Mutating an antibody Fv against a peptidase M41 domain

The binder covers a mostly helical surface, mixing hydrophobic and charged side chains, on a peptidase M41 domain-containing protein from Methylohalomonas lacus. Every structure and effect described here comes from computation, with nothing measured.

Target: MERSRQGYVDIELTAWHEAAHAVVALHHRRPVQDIRVSTRLPGDGCTRLGPRMRWPVFEPTPGNIRAVWLQTLAKYQADIRIFLAGPLAEAKLLATPLRSLGARSDLQRAERCHDFLVDAYRYLSRYCALPKPLPADWLACERRYTRRLVARPRHWQAIGAVAAALLRQRQVHAVELTALIQSALDSHRSDRTMGLFMS

Starting Fv: VH: EVQLQESGTELVKPGASVKISCKASGYTFTSSLMHWVKQRPEQGLEWIGYIIPSNGATKYNEKFKVKATLTADQSSSTAYMQLNSLTSEDSAVYFCKRRLLSLDAPEYWGQGTTLTVSS VL: DIELTQSPSSLSASLGGKVTITCKASQDIDYFLGWYQHKPGKGPRLLIHYASNLAPGIPSRFRGSGSGRDYSFSISNLEGGDIATYYCLQTDSGFTFGGGTKLEIK

A model of the two together, with the target as the first chain:
């Protein structure tokens, strides 16, 4: 018997976790091929992303280095947010801080992406001054940004809709996934025609 | 149909312990959290805690951390709450509930267990 | 530990009228707030989740709104069946019910 998680995630939490990855990936225009949850073990789920754009393989020059940095930052920032989204949705459902979840592979992946960005910035900045430096609190800011993104009513409703579909079907492919997310976003938009502070 | 069947009304003496049960049916017991809520007329609703039935992990309201112990038995699809060192303050109706605040799914509550602590 | 201050503790209103109940959190709770109706002899009933979303089967005369620390709930076109105690619940950090609002209809 093999556990993919440390024993405190059930299949509903896993479905929300994977749905959050998918919704945040779509928000950042990262393709999602499918998402699934295992019926075999609680906590066993997967969001399968499409190919990441490859890093250009060429010598840095003053003419291209800023563009290379900005492309690299954009790709890895999106991936960091996608990885953080799963644990952040789970933490919200459990009404607990992210740090209380214990070890998660998604958090480790986000940290490795951040380490890569730090190294890339240091390397590329040898050639010229770069835009958008990485301050010491950069990853903490990305966690706060992603937490707010997941918590936005439109996004939270989309995550819930995808999670419900995943629980019924155990797997959702790209075409249906995109349709579910768009339908949930459109429904929420239409439901906000009057301010509820009309007291 | 999803049903949560709680154990019946309990009359107990101060200082004793009681174990309230919540039997789930109509869904996979390990698929969602089970919450416990205390209801008193003058104090309203208080969240006690939840249990994750698949692994027994729990989270408690700090007020109840010593008072209550939550467990689950997967083989019988039953969640339990043990209340210790009973006082008159523990006289209340206790509800089990399948997860709190959900999109796209109805909420399901047990019928409530009335606990009376008196000498 | 997040505290919820629910106001008022009781209300009286006329059939067909409108009431508003407020819930203030001790910190930003990022829309993770719901509203429950509780009638004697029955379990609580979810009305609004995620600050503003109607629960399944709840009529649109029930409305929720707010952000940050400050949330409101209203019932329009009051009916006799709306006599109940109403509670907010935050789920951002732990689970905390508000103190409740007892609604009476004349």
């Amino acid at each position: 018997m093999e556990r993919s998680r440390q024993g405190y995630v059930d299949i509903e939490l896993t479905a929300w976790h994977e749905a959050a990855h998918a919704v945040v990936a779509l928000h950042h225009r990262r393709p999602v091929q499918d998402i699934r949850v295992s019926t075999r073990l609680p906590g066993d789920g997967c969001t399968r992303l499409g190919p990441r754009m490859r890093w250009p393989v060429f010598e840095p020059t003053p003419g291209n280095i800023r563009a290379v940095w900005l492309q690299t930052l954009a790709k890895y920032q999106a991936d960091i947010r996608i990885f953080l989204a799963g644990p952040l949705a789970e933490a919200k459902l459990l009404a607990t801080p992210l740090r209380s979840l214990g070890a998660r592979s998604d958090l480790q992946r986000a940290e490795r992406c951040h380490d890569f960005l730090v190294d890339a910035y240091r390397y590329l900045s040898r050639y010229c001054a770069l835009p958008k430096p990485l301050p010491a609190d950069w990853l903490a800011c990305e966690r706060r940004y992603t937490r707010r993104l997941v918590a936005r009513p439109r996004h939270w409703q989309a995550i819930g809709a995808v999670a419900a579909a995943l629980l019924r079907q155990r797997q959702v492919h790209a075409v249906e996934l995109t349709a579910l997310i768009q339908s949930a976003l459109d429904s929420h938009r239409s439901d906000r025609t009057m301010g509820l502070f009309m007291s | 149909e999803v049903q949560l069947q709680e154990s019946g009304t309990e009359l107990v003496k101060p200082g004793a312990s009681v174990k309230i049960s919540c039997k789930a049916s109509g869904y996979t017991f390990t698929s969602s959290l089970m919450h416990w809520v205390k209801q008193r007329p003058e104090q309203g609703l208080e969240w006690i805690g939840y249990i994750i039935p698949s692994n027994g992990a729990t989270k408690y309201n700090e007020k109840f951390k010593v008072k209550a112990t939550l467990t689950a038995d997967q083989s019988s699809s039953t969640a339990y709450m043990q209340l210790n060192s009973l006082t008159s303050e523990d006289s209340a109706v206790y509800f089990c509930k399948r997860r709190l605040l959900s999109l796209d799914a109805p909420e399901y509550w047990g019928q409530g267990t009335t606990l009376t602590v008196s000498s | 530990d997040i505290e919820l201050t629910q106001s008022p503790s009781s209300l009286s209103a006329s059939l067909g009228g409108k009431v508003t109940i407020t819930c203030k959190a001790s910190q930003d709770i990022d829309y993770f707030l719901g509203w429950y109706q509780h009638k004697p002899g029955k379990g609580p009933r979810l009305l609004i989740h995620y600050a503003s979303n109607l629960a399944p089967g709840i009529p649109s005369r029930f409305r929720g709104s707010g952000s940050g620390r400050d949330y409101s709930f209203s019932i329009s076109n009051l009916e006799g069946g709306d006599i109940a105690t109403y509670y907010c619940l935050q789920t951002d950090s732990g689970f905390t019910f508000g103190g409740g609002t007892k609604l009476e209809i004349k």

H: and L: mark the binder's heavy and light chains, each numbered sequentially; unprefixed residues are the target's. Initially, the heavy chain meets Glu12, Leu13, Trp16 and Leu94, while the light chain meets Lys92, Ala95, Arg147, Ala151, Pro153 and Trp156. Each variant is built on and compared with the current lead, at first the starting Fv.

1. Q: H:Arg98 forms a salt bridge with Glu12, and L:Ser93 grazes Ala95. How does predicted affinity change with H:arginine 98 to lysine plus L:serine 93 to proline? A: It falls, and the lead stays. The variant cannot be placed confidently. Lysine may pair less well with Glu12, or proline may distort CDR-L3.

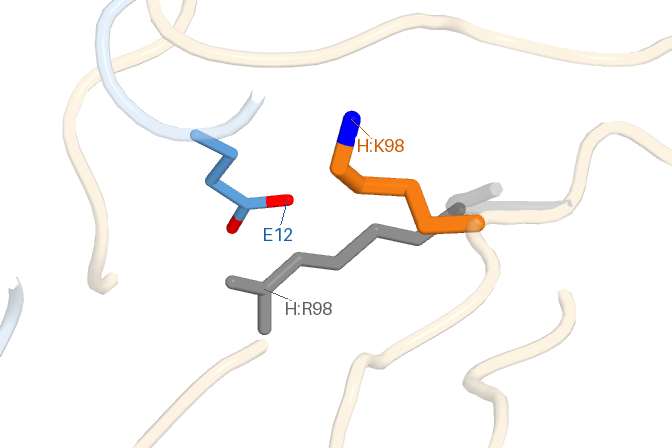
H:arginine 98 to lysine near Glu12, overlaid on the earlier pose, with the old side chain gray, the new orange and the target blue. The close-ups each come from a single predicted structure, whose polar contacts are dashed; the discussion ignores those that don't recur across predictions.

2. Q: L:Asp30 in CDR-L1 pairs with Arg147 and rests against Ala151. Would L:aspartate 30 to leucine bind better or worse? A: Far better, by prediction; this becomes the current lead. Leucine packs against Arg147, Arg148 and Ala151, while L:Asp92 picks up a salt bridge to Arg147. Alanine and the arginines' hydrocarbon stems probably suit a nonpolar neighbor.

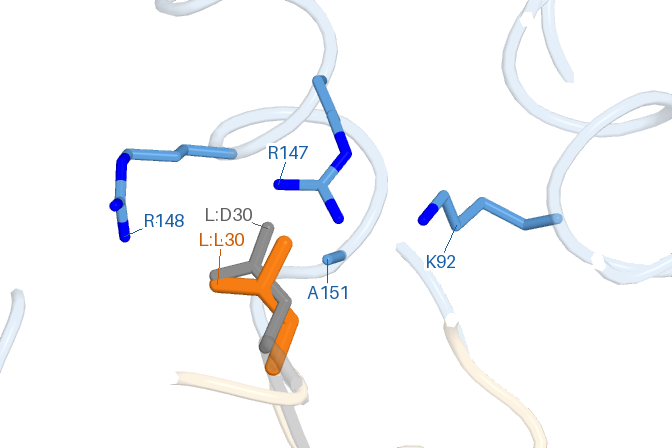
L:aspartate 30 to leucine with Lys92, Arg147, Arg148 and Ala151.

3. Q: L:Phe32 lies against Lys92, Ala151 and Trp156, and L:Ser93 skims Ala95. What is expected from L:phenylalanine 32 to tyrosine plus L:serine 93 to aspartate? A: Probably much diminished binding, so neither is kept. No reliable pose emerges. The added hydroxyl could crowd its site, or the new charge could be unwelcome.

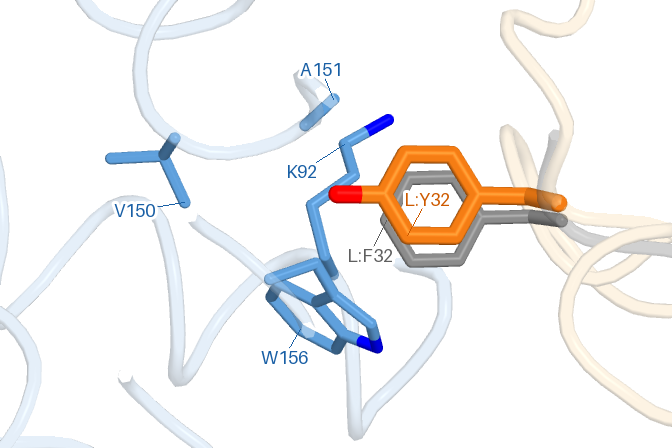
L:phenylalanine 32 to tyrosine, overlaid on the earlier pose, with Lys92, Ala151 and Trp156.

4. Q: L:Asn53 and L:Ser93 only brush Gln157 and Ala95, respectively. Describe predicted affinity after L:asparagine 53 to threonine plus L:serine 93 to asparagine. A: It rises sharply, and both mutations enter the lead. L:Thr53 makes no lasting contact, but L:Asn93 reaches Pro97. The binder shifts, bringing H:Thr30 onto Tyr8 and H:Leu101 onto Val9, while H:Leu103 leaves Gln157 and Gly160. The new seating may matter as much as either side chain.

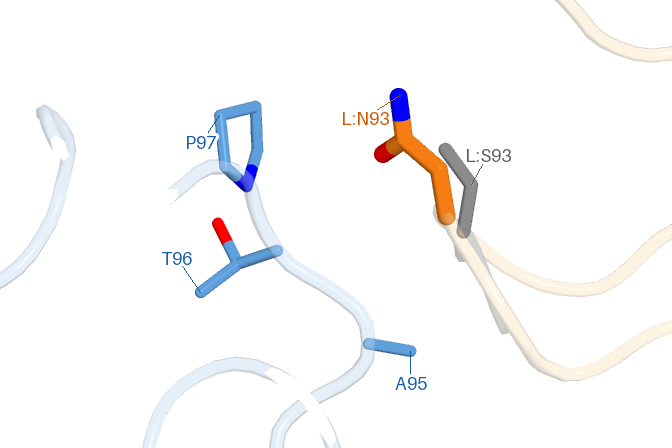
L:serine 93 to asparagine with Ala95, Thr96 and Pro97.

5. Q: H:Tyr50 packs against Leu94 and hydrogen-bonds to its backbone; L:Asp92 pairs with Lys92 and Arg147. Would H:tyrosine 50 to tryptophan plus L:aspartate 92 to asparagine bind better or worse? A: Far worse in the model; the lead stands. Tryptophan keeps the Leu94 contacts, asparagine trades its salt bridges for hydrogen bonding to Lys92, and the pose moves. Added bulk or lost charge could be responsible.

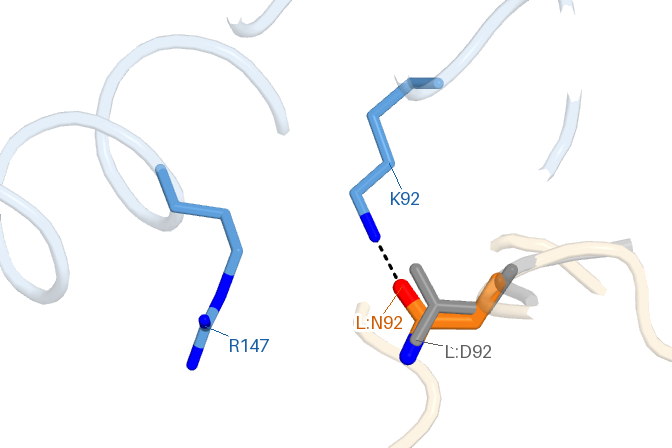
L:aspartate 92 to asparagine with Lys92 and Arg147.

6. Q: L:Asn93 in CDR-L3 rests on Pro97. What is expected from L:asparagine 93 to alanine? A: Probably diminished binding, so asparagine stays. Alanine merely grazes Ala95, and the binder shifts, separating H:Thr30 from Tyr8 and Val9. This lone mutation suggests that asparagine's reach to Pro97 helps set the pose.

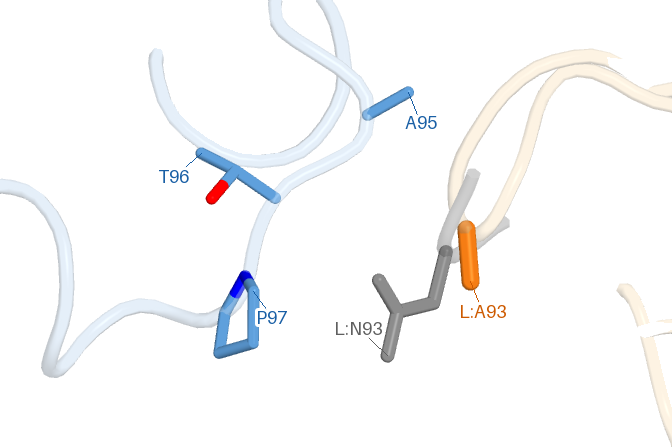
L:asparagine 93 to alanine with Ala95, Thr96 and Pro97.

7. Q: H:Thr30 contacts Tyr8 and the Val9 backbone; L:Phe32 lies against Lys92 and Trp156. Describe predicted affinity after H:threonine 30 to histidine plus L:phenylalanine 32 to serine. A: It rises, making this the current lead. Histidine keeps Tyr8 but loses the Val9 bond, and serine hydrogen-bonds to Lys92. In a shifted pose, framework H:Gln74 meets Tyr8 and H:Leu103 regains Gln157 and Gly160. Ring packing or a smaller, polar partner for Lys92 may help; their shares are unresolved.

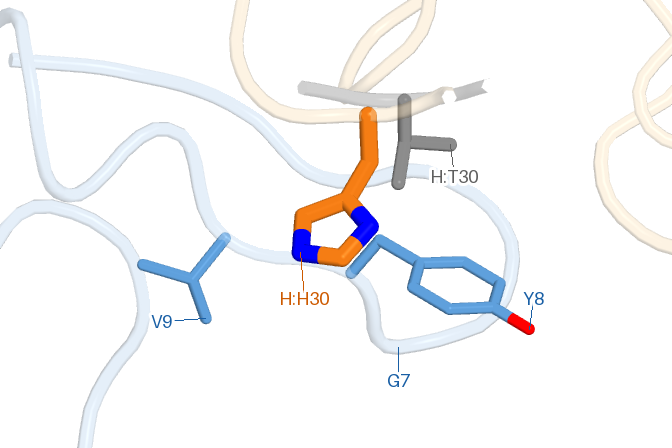
H:threonine 30 to histidine with Gly7, Tyr8 and Val9.

8. Q: H:Leu33 touches Leu94, while H:Ser102 has no stable partner. Would H:leucine 33 to asparagine plus H:serine 102 to glutamate bind better or worse? A: Neither; predicted binding is similar, and the lead stays. Asparagine hardly reaches Leu94 and glutamate finds no partner, suggesting that neither position bears much load.

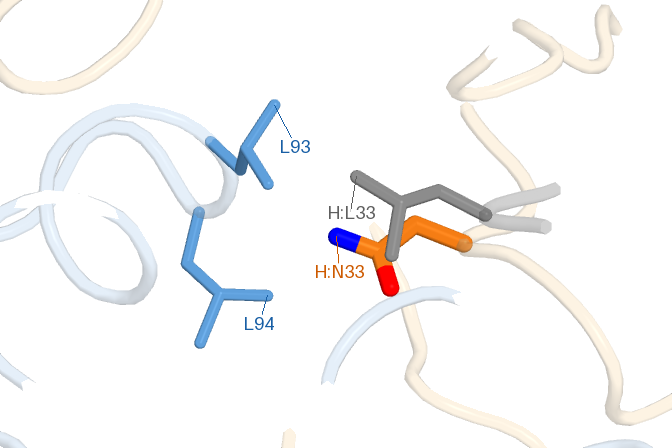
H:leucine 33 to asparagine with Leu93 and Leu94.

9. Q: H:Pro53 makes no lasting contact, and L:Tyr31 sits on Pro153. What is expected from H:proline 53 to alanine plus L:tyrosine 31 to phenylalanine? A: Probably unchanged binding; neither is adopted. Alanine also stays clear of the target, and phenylalanine still covers Pro153, so the hydroxyl seems dispensable.

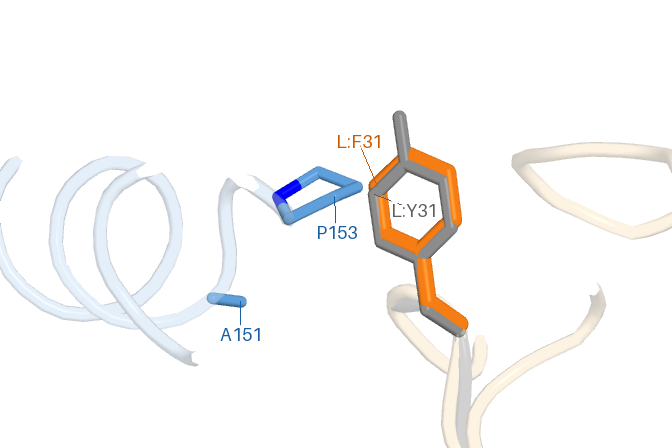
L:tyrosine 31 to phenylalanine with Ala151 and Pro153.

10. Q: H:Asn55 brushes Arg5, and L:Thr91 brushes Lys92 and Ala95. Describe predicted affinity after H:asparagine 55 to isoleucine plus L:threonine 91 to serine. A: It holds steady, as does the lead. Serine keeps the faint contacts. Isoleucine meets Tyr8 and H:Ser54 hydrogen-bonds to Asp10, but H:Gln74 leaves Tyr8, perhaps an even exchange.

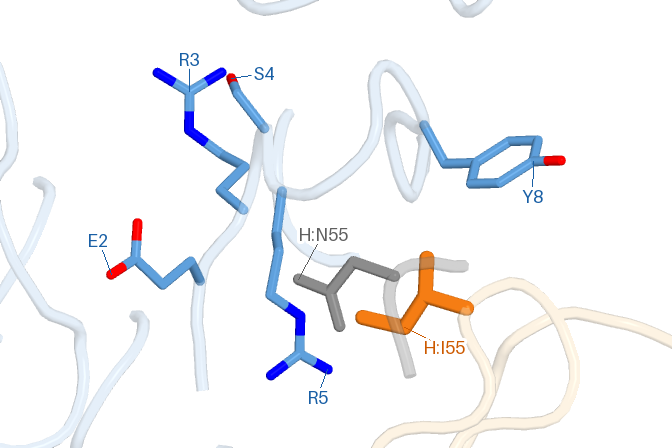
H:asparagine 55 to isoleucine with Arg5 and Tyr8.

11. Q: L:Leu30 packs against Arg147 and Ala151. L:Tyr50 lies against Lys92, Pro153 and Trp156 and hydrogen-bonds to the Ala151 backbone. Would L:leucine 30 to glutamate plus L:tyrosine 50 to arginine bind better or worse? A: Worse, by prediction; both are dropped. Glutamate gains salt bridges to Lys92 and Arg147, while arginine keeps Ala151 and Trp156 but loses Lys92 and Pro153. The ion pairs may not repay the cost of burying charge or losing the ring.

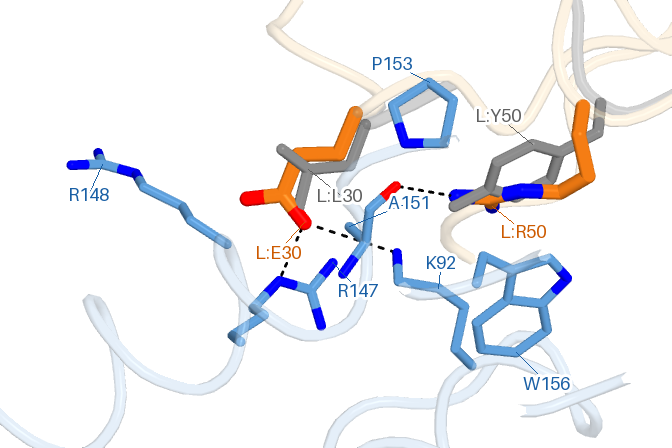
L:leucine 30 to glutamate and L:tyrosine 50 to arginine with Lys92, Arg147, Ala151, Pro153 and Trp156.

12. Q: L:Tyr31 covers Pro153, and L:Gly94 forms a backbone hydrogen bond with Ala95. What is expected from L:tyrosine 31 to alanine plus L:glycine 94 to aspartate? A: Probably much diminished binding, leaving the lead in place. The pose is too uncertain to read, but uncovering Pro153 or putting a charge beside Ala95 could explain the loss.

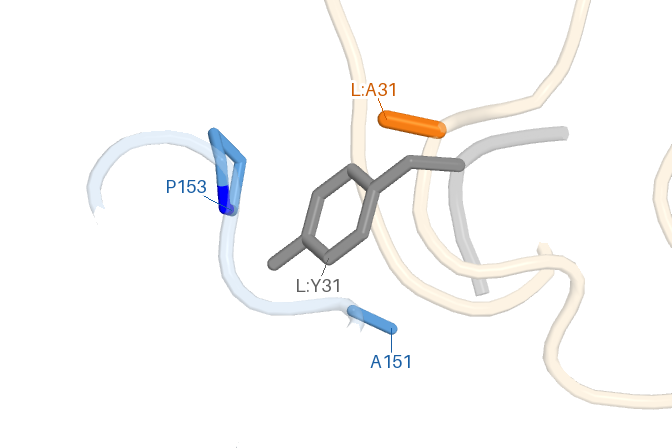
L:tyrosine 31 to alanine, overlaid on the earlier pose, with Ala151 and Pro153.

13. Q: H:Leu101 in CDR-H3 touches Glu12, Leu13 and Leu93, and its backbone hydrogen-bonds to Glu12. Describe predicted affinity after H:leucine 101 to isoleucine. A: It barely moves, so leucine stays. Isoleucine keeps Glu12 packing, loses both leucines and switches the backbone bond to Trp16. Either branched shape apparently serves.

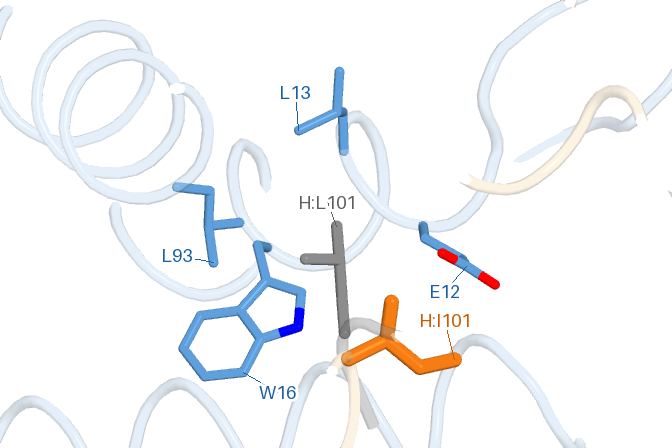
H:leucine 101 to isoleucine with Glu12, Leu13, Trp16 and Leu93.

14. Q: L:Gly94 bonds to Ala95, backbone to backbone. Would L:glycine 94 to leucine bind better or worse? A: About the same in the model; glycine stays. The bond survives, and H:Lys59 gains Thr96 as L:Asn93 loses Pro97 and H:Gln74 loses Tyr8. There seems to be room for a side chain, so bulk alone is unlikely to explain variant 12.

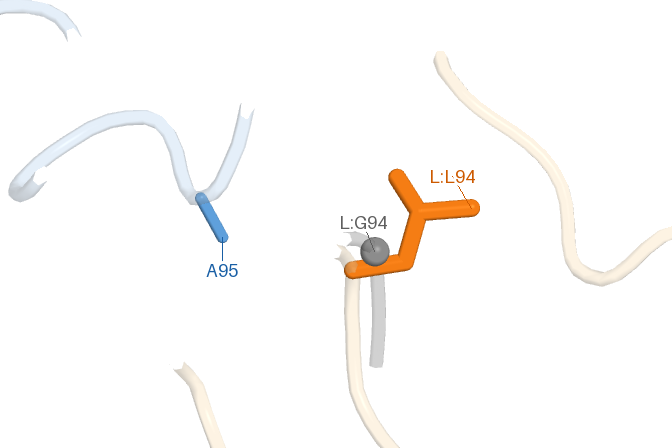
L:glycine 94 to leucine with Ala95.

15. Q: H:Tyr50 in CDR-H2 both packs against and hydrogen-bonds to Leu94. What is expected from H:tyrosine 50 to methionine? A: Probably unchanged binding; tyrosine remains. Methionine preserves the packing without the hydrogen bond, suggesting that nonpolar contact suffices.

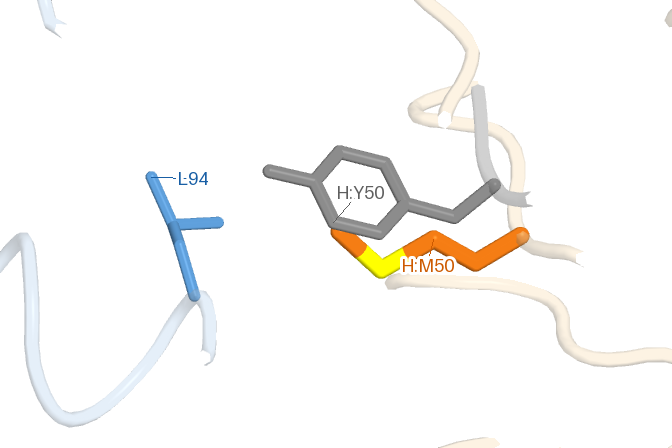
H:tyrosine 50 to methionine with Leu94.

16. Q: H:Leu103 touches Trp16, Gln157 and Gly160; L:Asp92 pairs with Lys92 and Arg147. Describe predicted affinity after H:leucine 103 to isoleucine plus L:aspartate 92 to glycine. A: It holds steady, and neither is kept. Isoleucine loses Trp16, glycine only skims Ala95 and Thr96, and L:Tyr50 adds packing on Ala151. The salt bridges appear dispensable here, so lost charge alone is a doubtful explanation for variant 5.

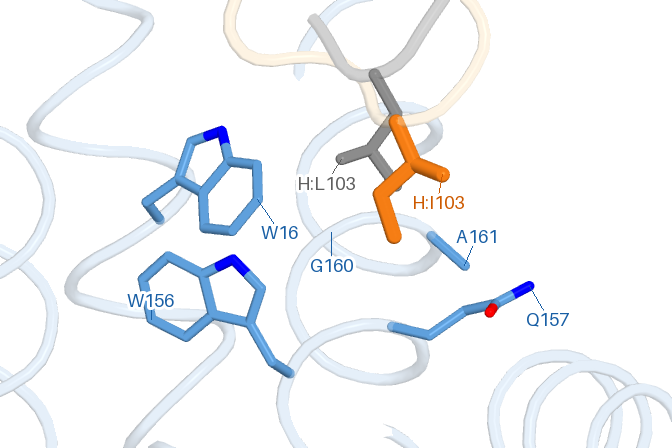
H:leucine 103 to isoleucine with Trp16, Trp156, Gln157 and Gly160.

The best design is variant 7, carrying H:His30, L:Leu30, L:Ser32, L:Thr53 and L:Asn93. Its interface is confidently modelled, and it is predicted to bind far better than the starting Fv.

Final Fv: VH: EVQLQESGTELVKPGASVKISCKASGYTFHSSLMHWVKQRPEQGLEWIGYIIPSNGATKYNEKFKVKATLTADQSSSTAYMQLNSLTSEDSAVYFCKRRLLSLDAPEYWGQGTTLTVSS VL: DIELTQSPSSLSASLGGKVTITCKASQDILYSLGWYQHKPGKGPRLLIHYASTLAPGIPSRFRGSGSGRDYSFSISNLEGGDIATYYCLQTDNGFTFGGGTKLEIK

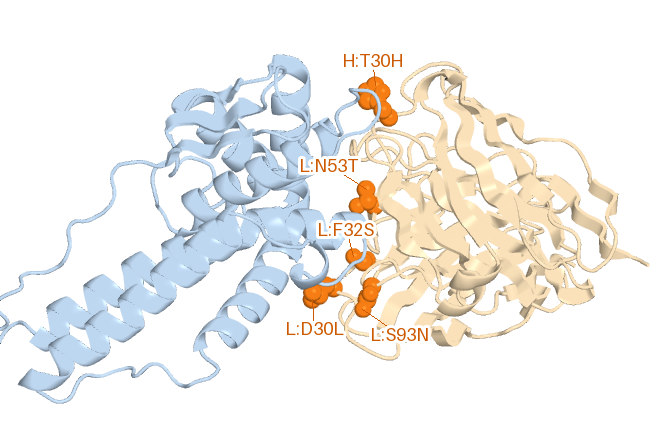
The final complex, with the target pale blue, the binder pale orange and side chains that differ from the start as orange spheres.

The predictions favor leucine over aspartate at L:30, against Arg147 and Ala151, and asparagine over alanine at L:93, reaching Pro97. These preferences are the clearest, since each rests on a single mutation. H:His30 on Tyr8 and L:Ser32 at Lys92 are favored as a pair. Aromatic rings at L:31 and L:50 cover Pro153 and, for L:50, Trp156, and seem worth keeping. Nonpolar side chains of somewhat varied shape suit H:50 against Leu94, H:101 beside Glu12 and H:103 against Gln157 and Gly160, while L:94 holds Ala95 through its backbone.

The predictions discourage adding charges simply to make salt bridges. They also warrant caution with lysine at H:98, tryptophan at H:50, glutamate at L:30, alanine at L:31, tyrosine at L:32, arginine at L:50, asparagine at L:92, proline or aspartate at L:93, and aspartate at L:94. Each appears only within an unfavorable pair, so none can be blamed alone.